# An antibody Fv against a Toprim domain-containing protein

A tyrosine on a loop, flanked by a glycine and a glutamate, marks the site examined here on a Toprim domain-containing protein from candidate division MSBL1. The binder is an antibody Fv. All structures and effects on binding are computed, and none has been measured.

Target: MLSSEALEEIEKILDEIRQISKEGTPIIVEGEKDEKSLRELDIKGPIYHISGNQKSTLNFLESLRGYEKVVVLTDFDQEGDKLARFSSKHLPKLGVDAELDLRKKLKKYVRKGVKDIEGLSKFFKREKLENSKDNSRVNQNP

Starting Fv: VH: QVQLVQSGAEVKKPGASVKVSCKAFGYTSRSSYMHWVRQAPGQGLEWVGWINLTKDRINYAQKFQGRVTMTRDTSISTAYMELSRLRSDDTAVYYCARPPSATISLAIWGQGTMVTVSS VL: DIQMTQSPSSVSASVGDRVTIACRASESVLPNLNWYQQRPGKAPQLLIYAAGFLHSGVPSRFSGSGSGTDFTLTINSLQPEDFATYYCQQSYSGSFTFGGGTKLEIK

Predicted starting complex, target first:
């Protein structure tokens, strides 16, 4: 169960992602279901899939030459961490800034309840509903 | 608001070089890239290349390798494109253009510089 | 280099018409495809980035779609200011390639 304060911080992080995405900065995720989850969280800008074809991860990152910045939102497990580290190593060699801090902040709050971006929307919506029930109980006169 | 103002029209003979400048004014996007695009009279758009204004990185279209040089002077917010060994089919309007923040789409364009190559 | 083929090269239409312009890439460019409008004597203006995202200030009668190799620009209910030349442009691998252009003329 996330506290009310944790939910507020997650919402602030999501708002920052929404604003960066609205400006046109692409978000890279592992697959199509991750994109669907982010769309359900009202992230509306470009989203690209690392594993969307037969190409290697390096080939995918090289296709991003010319971008100033990308937001990296890989899964919160060991494999997602490896992909994030790989991206942070190679994107600067291409002149691309890898924005990883938003992923790190988000992982801090959600990793106990969700391991992947695919499940993020359902997890956050469930936690908001449970927090609303707890606030109703606390604020009601007995 | 961002403006890109380019140097004036130039008339050159075959074999010469031309250097076009592009100066940024006002509030600018956070993009570090400047692109150059040309358009021959009555023809379509042709990408020449880009320069990263802060990291000294360059990417030229293969057609222009060996003839084009892109430079910048960040102290005066100016980028340059020099094209050497000019020939008549280099006659075109040359545009500088910049993406906004972190997209790679060309949202901000200079007014264009006509370069005419004739004997 | 990735080749970009635009069709038609010109189209004649009336105010109020719907027009669709096609762009095909010689290999997949994912959604890294942009559309530009150029009025005579003016610099190009960005309309659409990443296949279907409207640039700020672009009217909603413009829409883009497609992914991979096949892309379209659609203009609903043409206005007098829409008579211009339209270019697609790929930016998949940090090198840019424009289509040949589609001139939209008043009938």
């Amino acid at each position: 169960m996330l506290s009310s304060e944790a939910l507020e911080e997650i919402e602030k992080i999501l708002d920052e992602i929404r604003q960066i995405s609205k400006e046109g900065t692409p978000i890279i995720v592992e697959g199509e279901k991750d994109e669907k989850s982010l769309r359900e969280l009202d992230i509306k800008g470009p989203i690209y899939h690392i594993s969307g074809n037969q190409k290697s991860t390096l080939n995918f990152l090289e296709s991003l030459r010319g971008y100033e910045k990308v937001v990296v939102l890989t899964d919160f497990d060991q494999e997602g961490d490896k992909l994030a580290r790989f991206s942070s190593k190679h994107l600067p060699k291409l002149g691309v800034d890898a924005e990883l801090d938003l992923r790190k902040k988000l992982k801090k709050y959600v990793r106990k309840g969700v391991k992947d971006i695919e499940g993020l929307s359902k997890f956050f919506k469930r936690e908001k509903l449970e927090n609303s029930k707890d606030n109703s109980r606390v604020n009601q006169n007995p | 608001q961002v403006q890109l103002v380019q140097s004036g029209a130039e008339v050159k003979k075959p074999g010469a070089s031309v250097k076009v400048s592009c100066k940024a004014f006002g509030y600018t996007s956070r993009s570090s890239y400047m692109h150059w695009v040309r358009q021959a009279p009555g023809q379509g758009l042709e990408w020449v290349g880009w320069i990263n204004l802060t990291k000294d990185r360059i990417n030229y279209a293969q057609k222009f390798q060996g003839r084009v040089t892109m430079t910048r002077d960040t102290s005066i917010s100016t980028a340059y494109m020099e094209l050497s060994r000019l020939r008549s089919d280099d006659t075109a309007v040359y545009y500088c253009a910049r993406p906004p923040s972190a997209t790679i789409s060309l949202a901000i364009w200079g007014q264009g510089t006509m370069v005419t190559v004739s004997s | 280099d990735i080749q970009m083929t635009q069709s038609p090269s010109s189209v004649s239409a009336s105010v109020g018409d719907r027009v669709t312009i096609a762009c095909r890439a010689s290999e997949s460019v994912l959604p890294n495809l942009n559309w530009y409008q150029q009025r005579p004597g003016k610099a190009p203006q960005l309309l659409i980035y990443a296949a279907g995202f409207l640039h700020s200030g672009v009217p909603s009668r413009f829409s883009g779609s497609g992914s991979g190799t096949d892309f379209t620009l659609t203009i609903n209910s043409l206005q007098p200011e829409d008579f211009a030349t339209y270019y697609c442009q790929q930016s998949y691998s940090g090198s840019f390639t424009f289509g040949g252009g589609t001139k939209l003329e008043i009938k």

Numbering runs sequentially along each chain rather than following an antibody scheme. Binder residues are marked heavy or light, and all others, including that tyrosine, Tyr67, belong to the target. Each mutant is compared with the parent sequence, the best design up to that point.

## Around the Tyr67 loop

What does light S93G do in CDR-L3?

Prediction: Light S93G is predicted to strengthen binding greatly, and it enters the parent sequence. The serine only grazes Ser63 and Arg65, as does the glycine, which also brushes Glu62. The larger changes are in CDR-L1, where light Leu30 settles against Tyr48 and Phe60 and light Ser28 hydrogen-bonds to Asn53, although light Asn32 loses its bonds to Tyr48 and Tyr67. Glycine's flexibility may let the light chain seat differently.

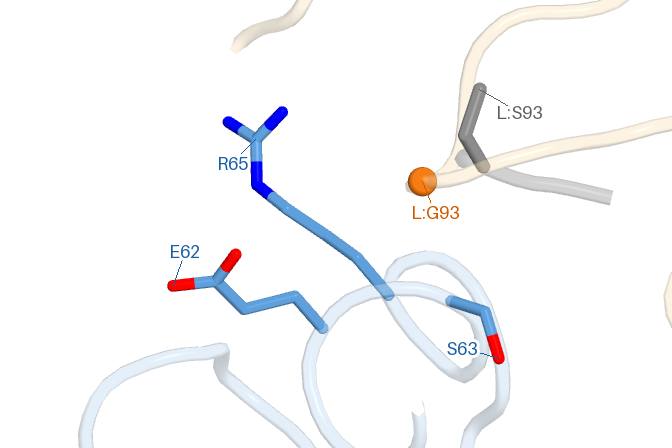
Light S93G is shown with the old side chain in gray, the new residue in orange, and target Glu62, Ser63 and Arg65 in blue. In every panel, a dashed line is a polar contact in that particular model; the discussion ignores those that don't recur across predictions.

How does heavy Y33R fare in CDR-H1?

Prediction: The Y33R mutant is predicted to bind much more weakly and is set aside. The tyrosine lies against Gly66, Tyr67 and Glu68 and hydrogen-bonds to the Tyr67 backbone. Arginine bonds to the backbones of Gly66 and Gly95 but packs only against Glu68. A flat ring probably covers this loop better than a flexible, charged chain.

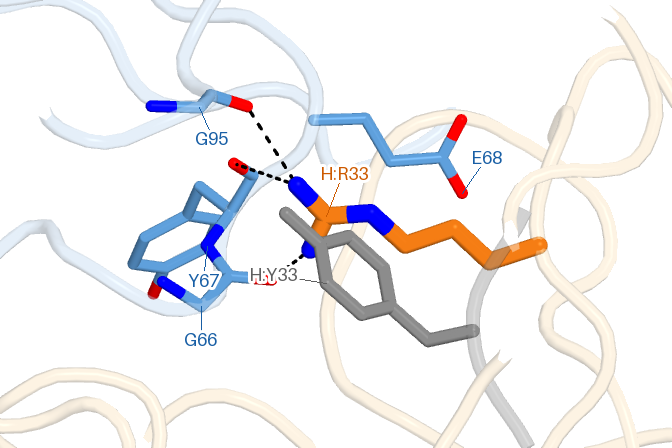
Heavy Y33R is shown with target Gly66, Tyr67, Glu68 and Gly95.

What happens with heavy I104Y and light A50I?

Prediction: Together they are predicted to be strongly deleterious, and neither is kept. In the parent sequence, heavy Ile104 in CDR-H3 rests on Gly66 and Tyr67, and light Ala50 in CDR-L2 on Pro46. Both replacements are bulkier, so crowding is plausible, but the mutant cannot be placed reliably and no contacts confirm this.

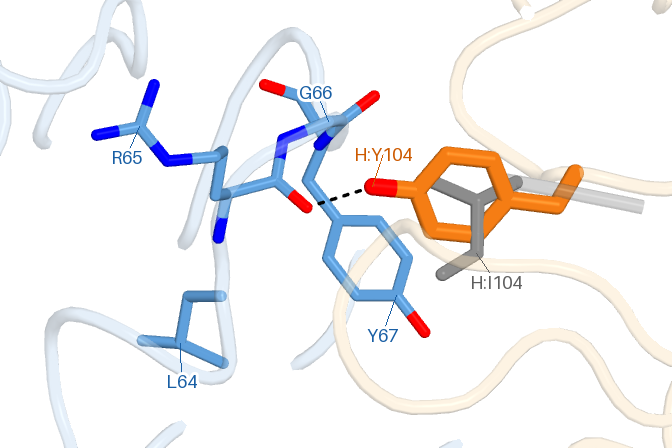
Heavy I104Y is shown with target Leu64, Arg65, Gly66 and Tyr67.

What about heavy I104V with light N32D?

Prediction: This pair is predicted to improve binding, and both mutations are carried forward. Valine keeps the isoleucine's contacts with Gly66 and Tyr67. In CDR-L1, where light Asn32 merely skims Tyr48 and Tyr67, aspartate packs against the first and hydrogen-bonds to the second. Heavy Tyr33 loses its bond to the Tyr67 backbone. A carboxylate is a good partner for a tyrosine hydroxyl, but either mutation could account for the gain.

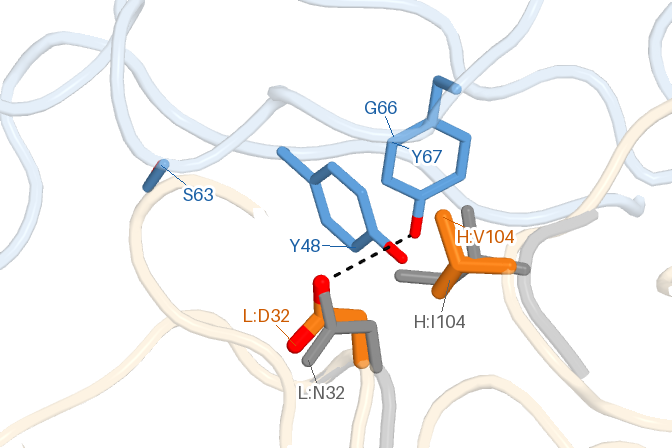
Heavy I104V and light N32D are shown with target Tyr48, Ser63, Gly66 and Tyr67.

## Beside Arg65 and Gly66

What follows from heavy R30S and heavy N59R?

Prediction: The combination is predicted to be neutral, so the parent sequence stands. Heavy Arg30 in CDR-H1 has only a glancing contact with Glu68, and serine has no lasting one. In CDR-H2, heavy Asn59 brushes Arg65, and its replacement puts a positive charge near that target arginine. Heavy Arg57 also comes close to Arg65, and light Asp32 stops packing against Tyr48. The contacts do not explain why this costs so little.

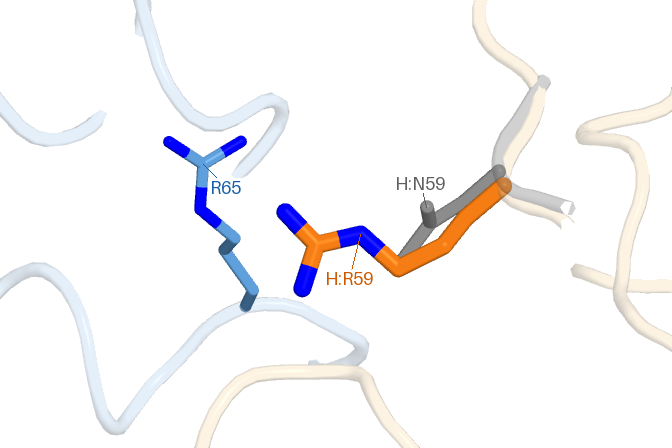
Heavy N59R is shown with target Arg65.

How do heavy V104N and light S91T fare?

Prediction: The mutant is predicted to bind more tightly and becomes the parent sequence. Asparagine keeps the valine's contact with Tyr67 but leaves Gly66. Light Thr91 in CDR-L3 just reaches Ser63 and Arg65, whereas the serine has no consistent partner. Heavy Tyr33 now packs against Tyr67 and bonds to the backbones of Tyr67 and Gly95, while heavy Arg57 comes away from Gly95. The benefit may be indirect and cannot be assigned to one mutation.

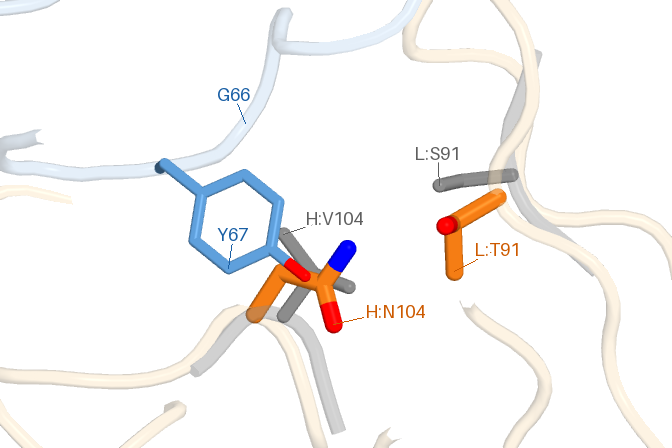
Heavy V104N and light S91T are shown with target Gly66 and Tyr67.

What do heavy W50Y and light G93D do?

Prediction: They are predicted to impair binding severely and are dropped. Heavy Trp50 in CDR-H2 grazes Arg65 and Gly66, and light Gly93 grazes Glu62, Ser63 and Arg65. Aspartate might repel Glu62 or restrict its own loop, and the tryptophan might support neighbouring loops. With no dependable model of this complex, both ideas remain guesses.

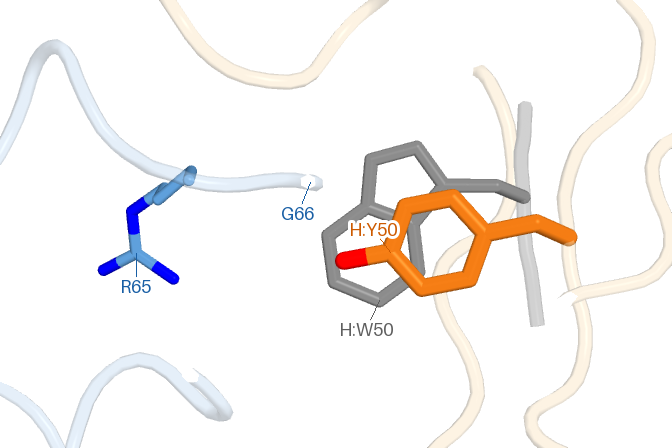
Heavy W50Y is shown with target Arg65 and Gly66.

## The Phe60 patch and the outer loops

What is the effect of heavy N104L with light L30I?

Prediction: The pair is predicted to weaken binding and is not adopted. Isoleucine at light 30 meets Tyr48, Phe60 and Ser63, just as leucine does. Heavy Leu104 touches Gly66 as well as Tyr67, but heavy Tyr33 loses its packing against Tyr67 and both backbone bonds. These are the contacts that arrive with heavy V104N and light S91T, which suggests, without proving, that the asparagine helps position heavy Tyr33.

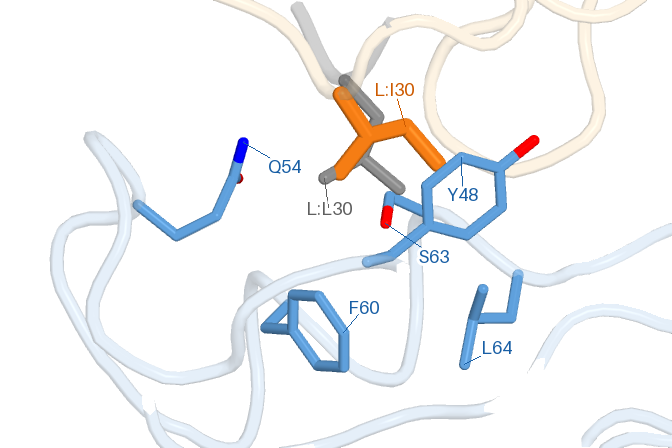
Light L30I is shown with target Tyr48, Gln54, Phe60, Ser63 and Leu64.

What does heavy A102N do in CDR-H3?

Prediction: Heavy A102N is predicted to leave binding about the same, and alanine stays. Alanine lies against Glu23, Gly24 and Thr25, whereas asparagine concentrates on Thr25 and hydrogen-bonds to it. Elsewhere, the light Gly93 backbone gains a bond to Arg65, while light Tyr92 and light Phe96 lose their packing against Ser63 and Gly66. Gains and losses appear to cancel.

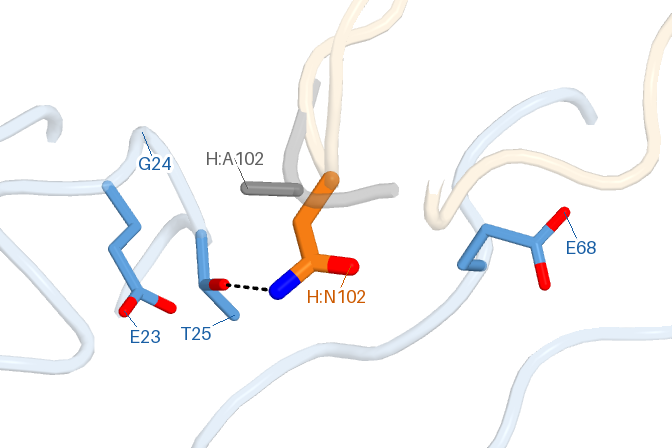
Heavy A102N is shown with target Glu23, Gly24, Thr25 and Glu68.

What about heavy R57E with light L30H?

Prediction: This mutant is predicted to bind more weakly, leaving the parent sequence unchanged. Heavy Arg57 hydrogen-bonds to the backbones of Pro92 and Lys93, while glutamate bonds to that of Gly95. Histidine at light 30 gives up the leucine's hold on Tyr48, Phe60 and Ser63. Arginine plausibly suits the carbonyls at a helix end, and leucine an aromatic patch, but the two effects cannot be separated.

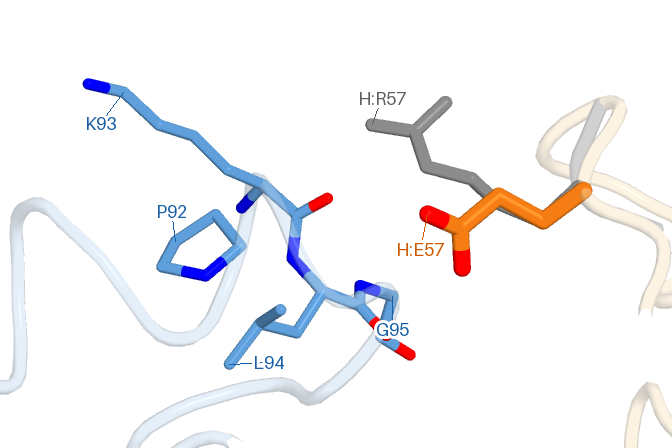
Heavy R57E is shown with target Pro92, Lys93, Leu94 and Gly95.

## CDR-L1 against Tyr48

How does light D32H fare?

Prediction: Light D32H is predicted to be highly deleterious, so aspartate remains. Aspartate packs against and hydrogen-bonds to both Tyr48 and Tyr67, and histidine retains only the Tyr48 packing. The heavy chain's contacts shift too: heavy Lys55 leaves Gly95, and heavy Arg30 gains a salt bridge to Glu23. A compact carboxylate seems to link the two tyrosines in a way the larger ring cannot.

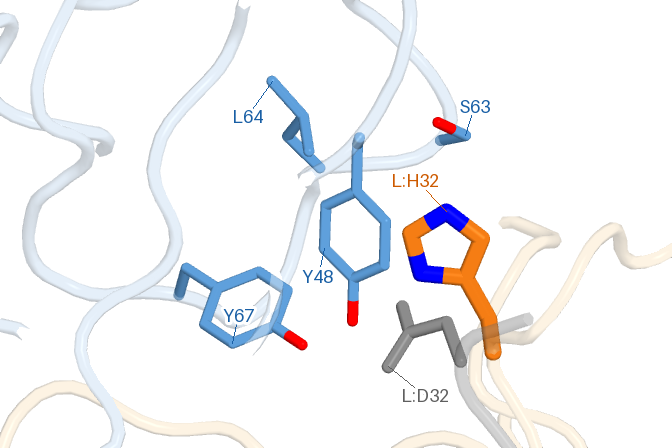
Light D32H is shown with target Tyr48, Ser63, Leu64 and Tyr67.

What happens with light P31E?

Prediction: Light P31E is predicted to weaken binding sharply and is not kept. Proline sits against Tyr48, which glutamate hardly reaches. Light Leu30 also loses its packing against Tyr48 and Ser63, and light Ser28 its bond to Asn53. Proline probably supplies both a nonpolar face for the tyrosine and the rigidity that holds its neighbours in place.

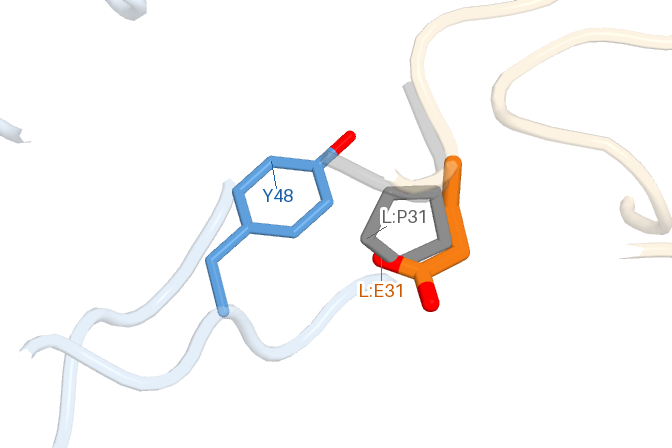
Light P31E is shown with target Tyr48.

## The heavy-chain loops

What follows from heavy R57G and heavy N104D?

Prediction: These mutations are predicted to impair binding greatly, and neither is retained. Glycine has no side chain to replace the arginine's bonds to Pro92 and Lys93. Aspartate adds a charge where the asparagine meets Tyr67, a residue already engaged by the acidic light Asp32. Either could be costly, but the modelled complex is too uncertain to show new contacts.

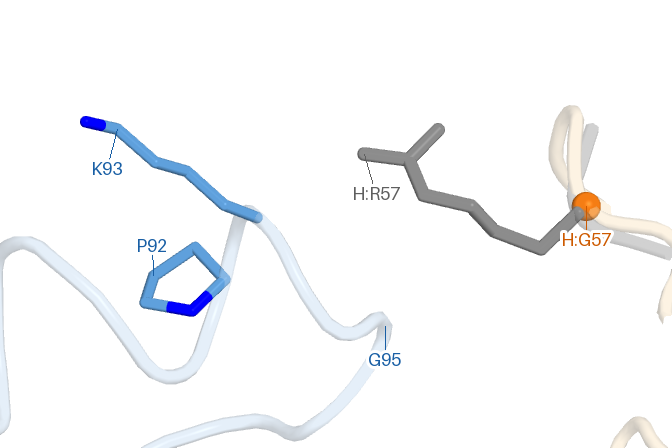
Heavy R57G, laid onto the pose of the parent sequence, is shown with target Pro92, Lys93 and Gly95.

What do heavy S32K and heavy T103L do?

Prediction: The mutant is predicted to bind far more weakly and is set aside. Heavy Ser32 in CDR-H1 hydrogen-bonds to Glu68 through both backbone and side chain, whereas lysine scarcely meets it despite the opposite charge. In CDR-H3, heavy Leu103 rests on Gly24 as the threonine does. Heavy Lys55 also loses Gly95, and light Phe96 loses Gly66. The missing Glu68 bonds offer one explanation, though the bulkier leucine may contribute.

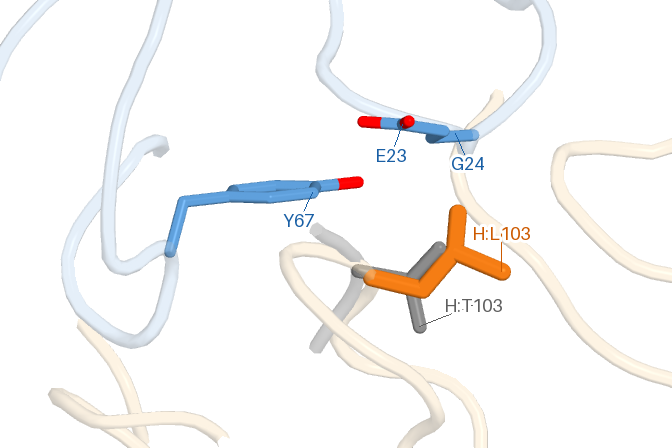
Heavy T103L is shown with target Glu23, Gly24 and Tyr67.

## The whole interface

The best design of the series carries heavy I104N with light N32D, S91T and S93G, and is predicted to bind much more tightly than the starting Fv.

Best design: VH: QVQLVQSGAEVKKPGASVKVSCKAFGYTSRSSYMHWVRQAPGQGLEWVGWINLTKDRINYAQKFQGRVTMTRDTSISTAYMELSRLRSDDTAVYYCARPPSATNSLAIWGQGTMVTVSS VL: DIQMTQSPSSVSASVGDRVTIACRASESVLPDLNWYQQRPGKAPQLLIYAAGFLHSGVPSRFSGSGSGTDFTLTINSLQPEDFATYYCQQTYGGSFTFGGGTKLEIK

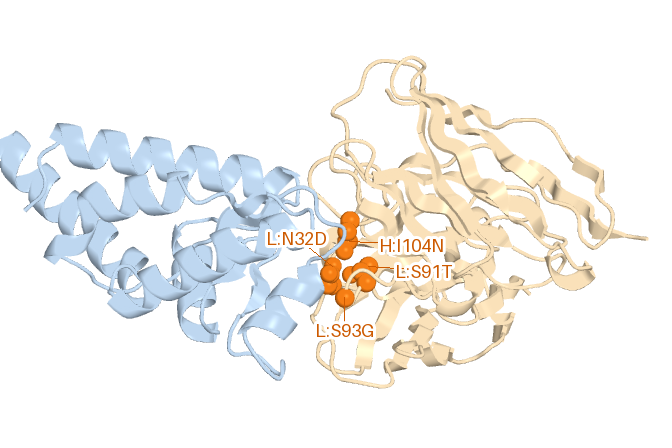
The whole complex is shown with the target in pale blue, the binder in pale orange, and side chains that differ from the start as orange spheres.

The predictions favor a binder that engages both Tyr48 and Tyr67. On the light chain, single mutations support aspartate at 32 to link them, proline at 31 against Tyr48, and glycine at 93. On the heavy chain, they support tyrosine at 33 across Gly66 and Tyr67, while position 102 accepts alanine or asparagine.

Paired mutations give less certain support for leucine at light 30 against Tyr48 and Phe60, threonine at light 91, serine at heavy 32 for Glu68, arginine at heavy 57 for the backbone of Pro92 and Lys93, and a small, neutral, polar residue at heavy 104.

The predictions disfavor long charged side chains in place of the rings at heavy 33 and light 31, as well as histidine at light 32. More tentatively, they argue against bulk or negative charge at heavy 104, bulk at light 50 and an acid at light 93.